Target, the fungal U6 snRNA-associated Sm-like protein LSm8: MSLLQPYIDLTVLVTTIDGRVLVGKLIGTDQTSNIILQHCSERVFSAEGTEIVPLGLFLLRGDNVCTIGEVDTEKEEATDFTEIRADPLQEAVL

Starting minibinder, 63 residues: GEDYTIKFPVKNKPVLLILSDGKLVLAESKGEIKKLKEKLYPNYRVKIEEYEDGFIIYLFKKQ

A model of the two together, with the target as the first chain:
Amino acid sequence: MSLLQPYIDLTVLVTTIDGRVLVGKLIGTDQTSNIILQHCSERVFSAEGTEIVPLGLFLLRGDNVCTIGEVDTEKEEATDFTEIRADPLQEAVL
Amino acid sequence: GEDYTIKFPVKNKPVLLILSDGKLVLAESKGEIKKLKEKLYPNYRVKIEEYEDGFIIYLFKKQ
């Protein structure tokens, strides 16, 4: 039984080991923590601001999943991503 | 240097982390989340703003 089951049907923010930030509805997972995100988008940070790049239905390999949290949609909807400026997220150190 | 931040507005709910051996760990508190994020991202200083029903997690790149 996956620890990810409580997150099924929730909108989650996922960081990957290689430094991507993905947001989407978690619709599937398996015993090796592969996940399927519906209506997935990527938050692409830069010094110029943050771009939201639609990816649609996205499969993420379990060995690349780093962190998962449920998105606070009210706070995210209130966020002006054009004001968020950052270097791309660096790779996680395991 | 600290003008650039990454924000993660998340619910006050456990954050799942995957360890190098493939084991999932739940971080159930602000303190646990901060410690684990700092371990995973050692080039960042982590700040967590807590509000009644959630967090905003900030990563500030160290200079």
């Amino acid at each position: 039984m996956s620890l990810l089951q409580p997150y099924i049907d929730l909108t989650v923010l996922v960081t990957t080991i290689d430094g991507r930030v993905l947001v989407g509805k978690l619709i599937g997972t398996d015993q090796t923590s592969n996940i399927i995100l519906q209506h997935c988008s990527e938050r692409v940070f830069s010094a110029e601001g943050t771009e939201i790049v639609p990816l649609g239905l996205f499969l993420l390999r379990g060995d690349n999943v780093c962190t998962i949290g449920e998105v606070d949609t009210e706070k995210e909807e209130a966020t002006d991503f054009t004001e968020i400026r950052a270097d791309p997220l660096q790779e996680a150190v395991l | 240097g600290e003008d650039y931040t990454i924000k993660f507005p998340v619910k006050n709910k456990p954050v799942l982390l995957i360890l190098s051996d493939g084991k999932l760990v739940l971080a159930e508190s602000k303190g646990e989340i901060k410690k684990l994020k700092e371990k995973l991202y050692p080039n960042y200083r982590v700040k967590i703003e807590e509000y009644e029903d959630g967090f905003i997690i900030y990563l500030f790149k160290k200079q």

The site follows the target from C66 to D72, where two binder strands form backbone hydrogen bonds. It also includes the helix bearing target L3 and Y7, and the target's tail from A86 to L94. All structures and outcomes here are computed, and none is measured by experiment. Swaps are always in the binder.

Trial 1 combines V10->P and L16->Q, both in strands. V10 grazes target E70 and D72, while L16 rests against target Y7 and pairs backbones with I68. The variant comes out behind in the prediction and has no reliable pose. Proline may distort the strand, or glutamine may suit the aromatic contact poorly.

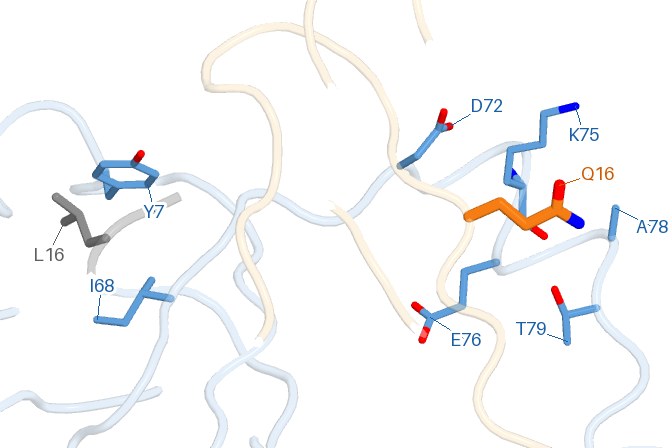
L16->Q, overlaid on the earlier pose near target Y7 and I68, with the old side chain gray, the new one orange and target residues blue. Dashes in these pictures mark polar contacts in a single prediction; only those that persist from model to model count as bonds in the text.

Trial 2 makes K37->D and K39->R in the helix, where K37 hydrogen-bonds to target T67 and K39 brushes target V93. The pair is predicted to weaken binding. No dependable pose emerges, though aspartate, a poor helix former, seems the harsher change.

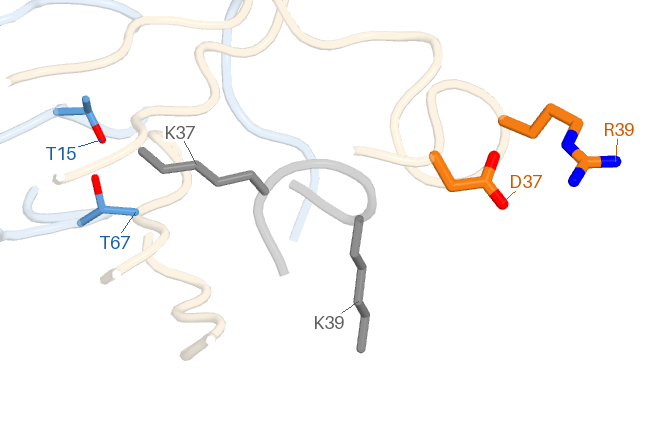
K37->D and K39->R, overlaid on the earlier pose near target T15 and T67.

Trial 3 pairs Y4->I with I18->F. Loop residue Y4 lies against target A86, and strand residue I18 shares a backbone hydrogen bond with target C66. The result is inferior by the score. The binder cannot be placed with confidence, so contacts cannot tell which swap is responsible.

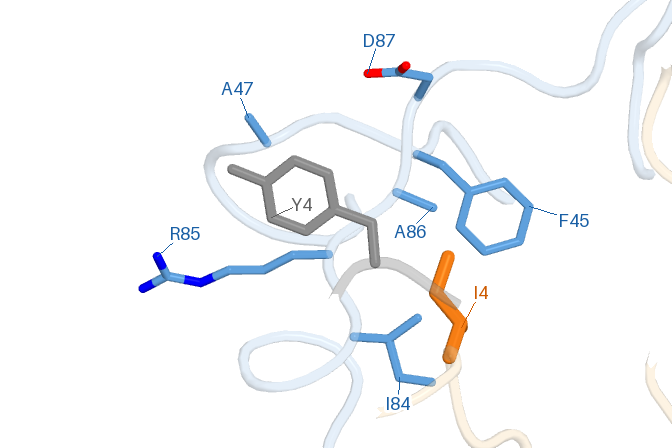
Y4->I, overlaid on the earlier pose near target F45, R85 and A86.

Trial 4 introduces V15->R and Y44->S, both in strands. V15 skims target Y7 and I68, whereas Y44 covers target L89 and Q90 and hydrogen-bonds to the backbone of P88 and Q90. This design falls behind in the prediction, with an uncertain pose. Serine is probably too short to replace tyrosine, though the arginine may contribute.

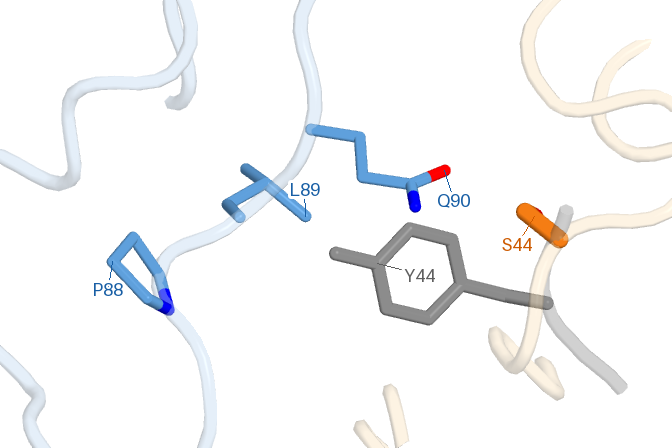
Y44->S beside target P88, L89 and Q90.

Trial 5 tests K37->L alone, replacing the helix lysine that hydrogen-bonds to target T67. The swap is predicted to strengthen binding and enters the running best. Leucine makes only faint contact with target T67, so contacts do not explain the gain. Its liking for helices may help.

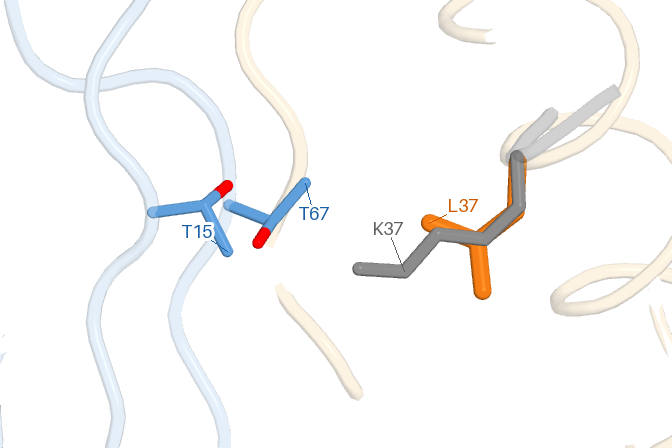
K37->L beside target T15 and T67.

Trial 6 applies I56->D to a strand position that just reaches target K75. The prediction is essentially unchanged, and the swap is not kept. Aspartate forms a salt bridge with that lysine, but an exposed ion pair may do little more than repay the cost of shedding water.

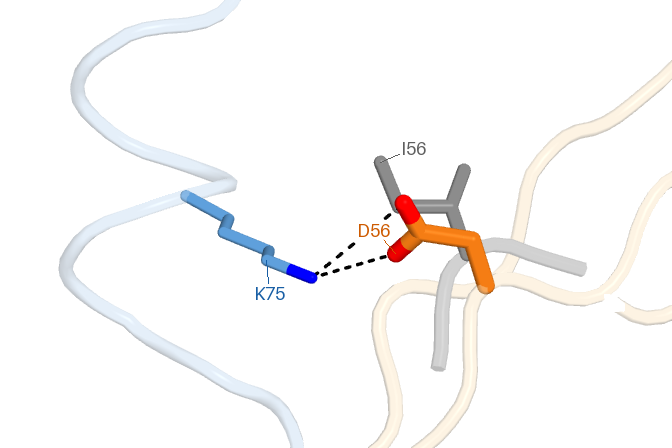
I56->D beside target K75.

Trial 7 makes Y44->I, replacing the ring that lies on target L89 and Q90 and hydrogen-bonds to the latter's backbone. It comes out far behind in the prediction, without a trustworthy pose. Hydrophobicity alone seems insufficient here: tyrosine's reach, flat face and hydroxyl probably matter.

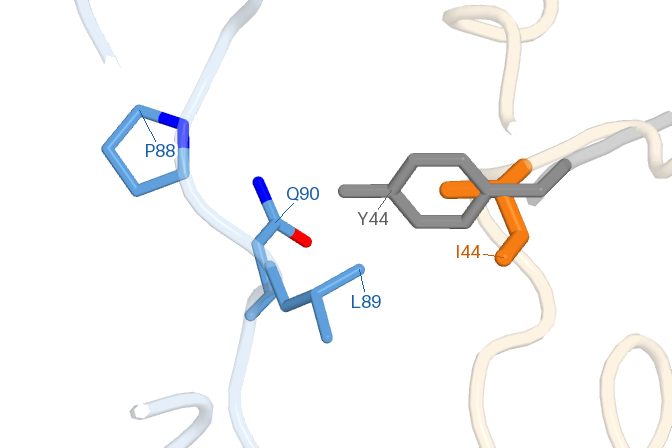
Y44->I beside target P88, L89 and Q90.

Trial 8 joins P9->F, L40->N and I56->D. Strand residue P9 bonds to the backbone of target D72 and touches K75 and E76. Helix residue L40 meets target C66 and the backbone of V93, and I56 grazes target K75. The trio is superior by the score and becomes the running best. F9 and N40 keep those backbone bonds, and D56 forms a salt bridge with target K75. Since I56->D alone was neutral, the other swaps likely contribute, but neither is isolated.

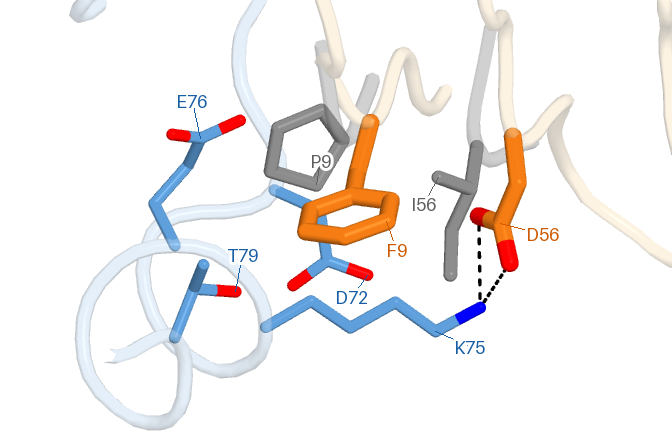
P9->F and I56->D beside target D72, K75 and E76.

Trial 9 makes L16->I and D56->E. L16 now sits loosely near target Y7 and I68, while D56 pairs with target K75. The variant comes out ahead in the prediction, and both swaps carry forward. I16 bonds to the backbone of target I68, E56 has no lasting target contact, and binder T5 gains a backbone bond to target R85. Beta-branched isoleucine may steady the strand, though the two effects are not separated.

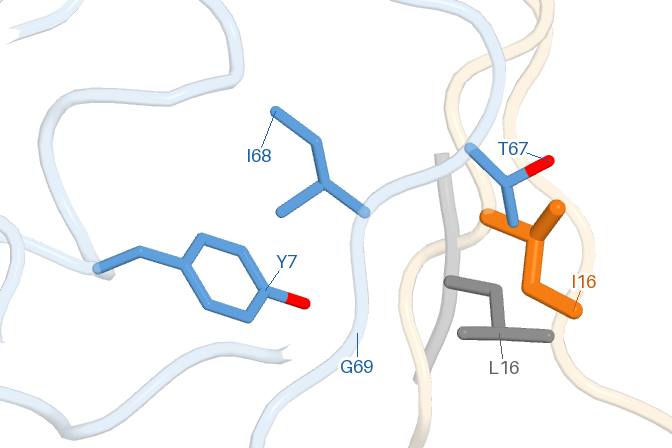
L16->I beside target Y7, T67, I68 and G69.

Trial 10 alters a loop with Y41->M and P42->V. Y41 hydrogen-bonds to target T15 and the backbone of T16, amid C66, L89, E91 and A92. P42 leans on target V93. Binding is predicted to weaken greatly. Methionine retains only target C66, valine has no stable contact, and binder N40 and N43 lose hydrogen bonds to the tail. Losing the tyrosine's network is a plausible cause, but proline's rigidity may also count.

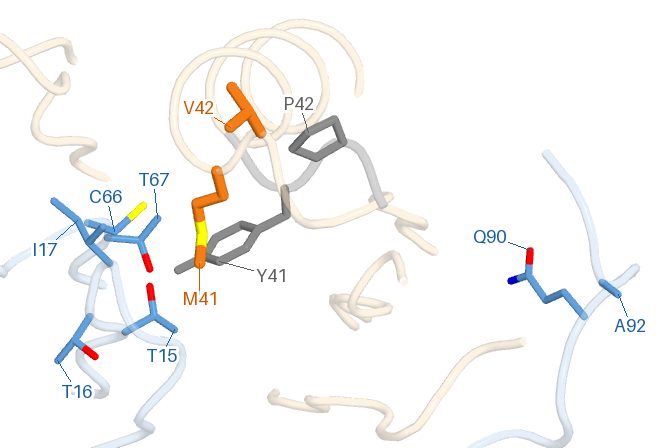
Y41->M and P42->V beside target T15, T16, C66 and A92.

Trial 11 brings in P14->W and L17->W. The loop proline lightly touches target Y7, and the strand leucine skims target C66 and T67. The pair is inferior by the score. Both tryptophans lie against the target's first helix, but the backbone bonds to target I68 and C66 pass from binder positions 16 and 18 to 17 and 19. This slipped pairing may cost more than the added packing gains.

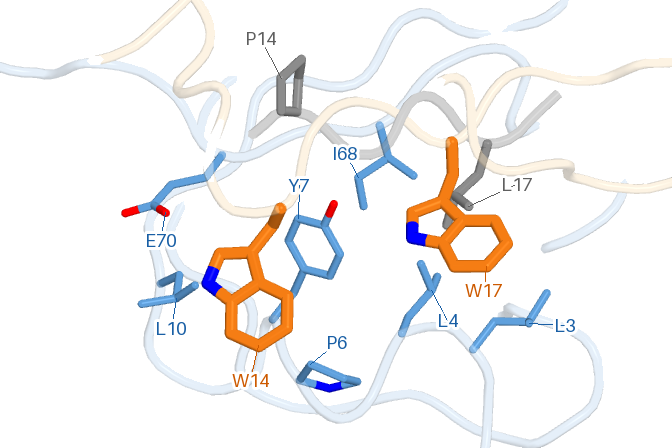
P14->W and L17->W beside target L3, L4, P6 and Y7.

Trial 12 tries F8->D, where the strand phenylalanine rests on target L13. The design lands far behind in the prediction. Aspartate only brushes target E70 and V71, and binder residues 4 to 6 lose contacts. A small, charged group is probably poor cover for this hydrophobic spot.

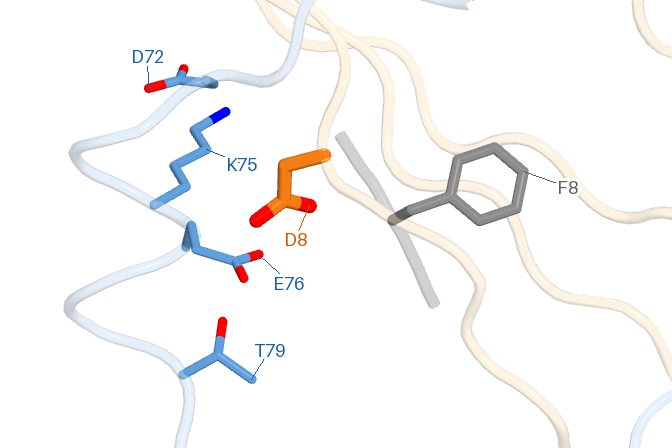
F8->D, with the old binder overlaid on the new pose, near target D72, K75 and E76.

Trial 13 moves next door with F9->E. F9 lies against target K75 and E76, and its backbone bonds to target D72 and E76. The swap is predicted to weaken binding. The pose shifts, and glutamate keeps only the contact with target K75. The acidic neighbours may repel it, a problem that proline and phenylalanine avoid.

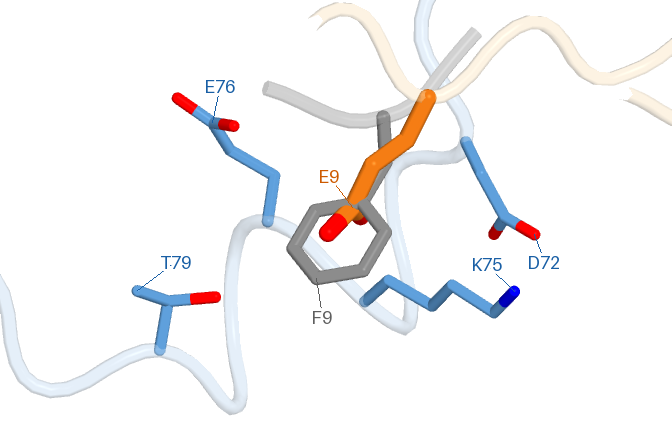
F9->E beside target D72, K75, E76 and T79.

Trial 14 places I6->P and K11->P in the first strand. I6 contacts target F45 and L89, while K11 lies along target E70 and D72, pairing backbones with E70. The variant is far inferior by the score and has no credible pose. Proline lacks an amide hydrogen, so two of them likely disrupt the strand's pairing.

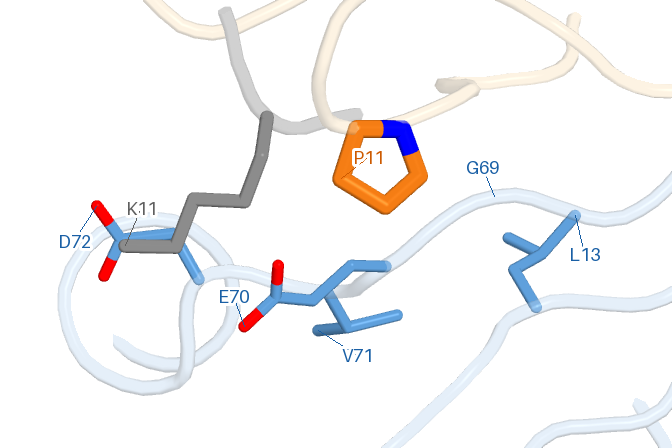
K11->P beside target G69, E70, V71 and D72.

Trial 15 revisits that lysine, next to target E70 and D72, with K11->R. It comes out behind in the prediction. Arginine forms salt bridges with both acids, but the backbone bond to target E70 disappears, as does the one between binder T5 and target R85. Backbone pairing seems worth more here than added charge pairs.

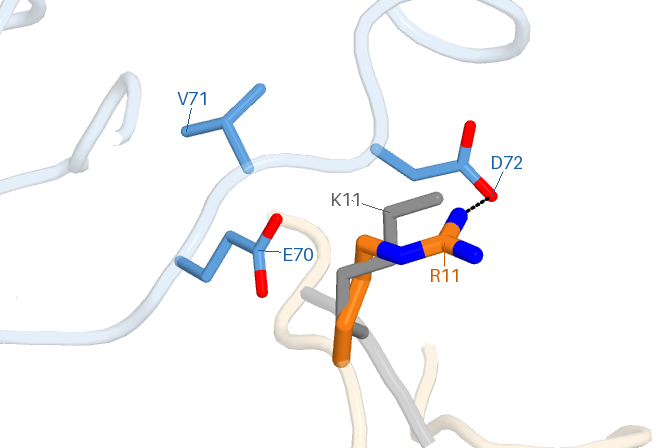
K11->R beside target E70, V71 and D72.

Trial 16 combines F8->Q, L19->F and P42->R. F8 sits on target L13, L19 grazes target L94, and P42 meets target V93. Together they are predicted to weaken binding. Q8 leaves target L13, although F19 engages target C66 and L94 and R42 still reaches target V93. The lost hydrophobic contact echoes trial 12 and is the likeliest cause.

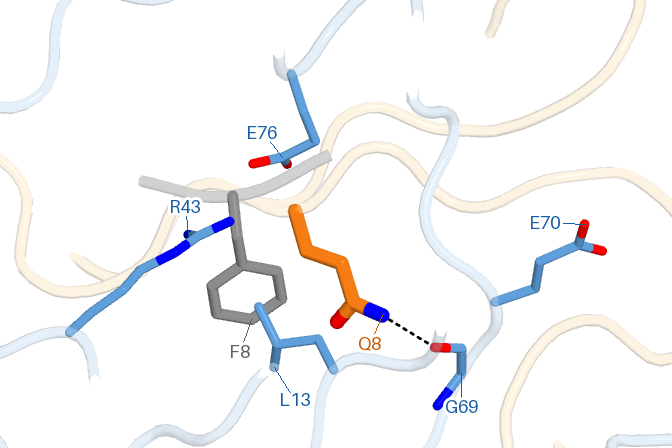
F8->Q beside target L13, G69 and E70.

Trial 17 makes I18->R at a strand position that bonds to the backbone of target C66 and touches L94. The swap is superior by the score and is kept. Arginine preserves both contacts and adds hydrogen bonds to the backbone of target G62 and V65. Its long stem probably supplies packing while its tip reaches carbonyl oxygens.

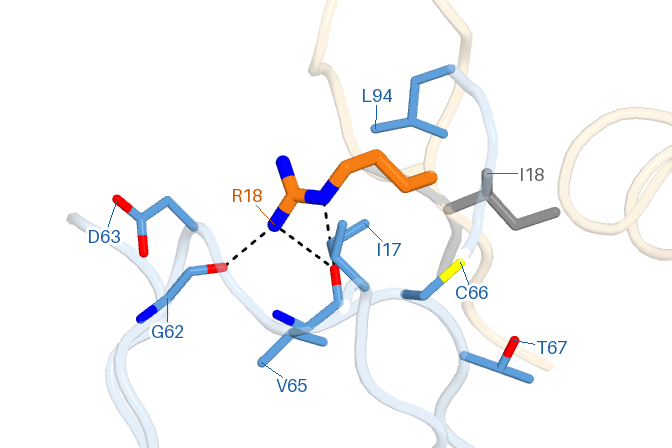
I18->R beside target G62, V65, C66 and L94.

The overall best carries P9->F, L16->I, I18->R, K37->L, L40->N and I56->E, and comes out far ahead of the start in the prediction, with a confidently modelled interface.

Its sequence: GEDYTIKFFVKNKPVILRLSDGKLVLAESKGEIKKLLEKNYPNYRVKIEEYEDGFEIYLFKKQ

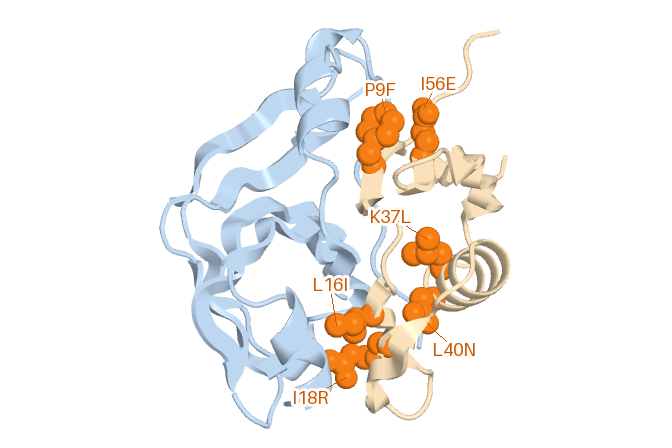
The whole final complex, target pale blue and binder pale orange, with side chains that differ from the start as orange spheres.

Against this target, the predictions favor a binder whose positions 9, 11, 16 and 18 pair backbones with target D72, E70, I68 and C66. They prefer lysine at 11 and arginine at 18, with nonpolar side chains at 9 and 16. Around that frame, they favor phenylalanine at 8 over target L13, leucine at 37 in the helix, and tyrosines at 41 and 44, which both pack against the target's tail and form hydrogen bonds. They argue against acids at 8 or 9 and against smaller replacements for the tyrosines. Combined swaps also caution against new prolines in the first strand and bulky residues that shift the pairing of the second. Extra salt bridges appear to offer little, especially when a backbone hydrogen bond is the price.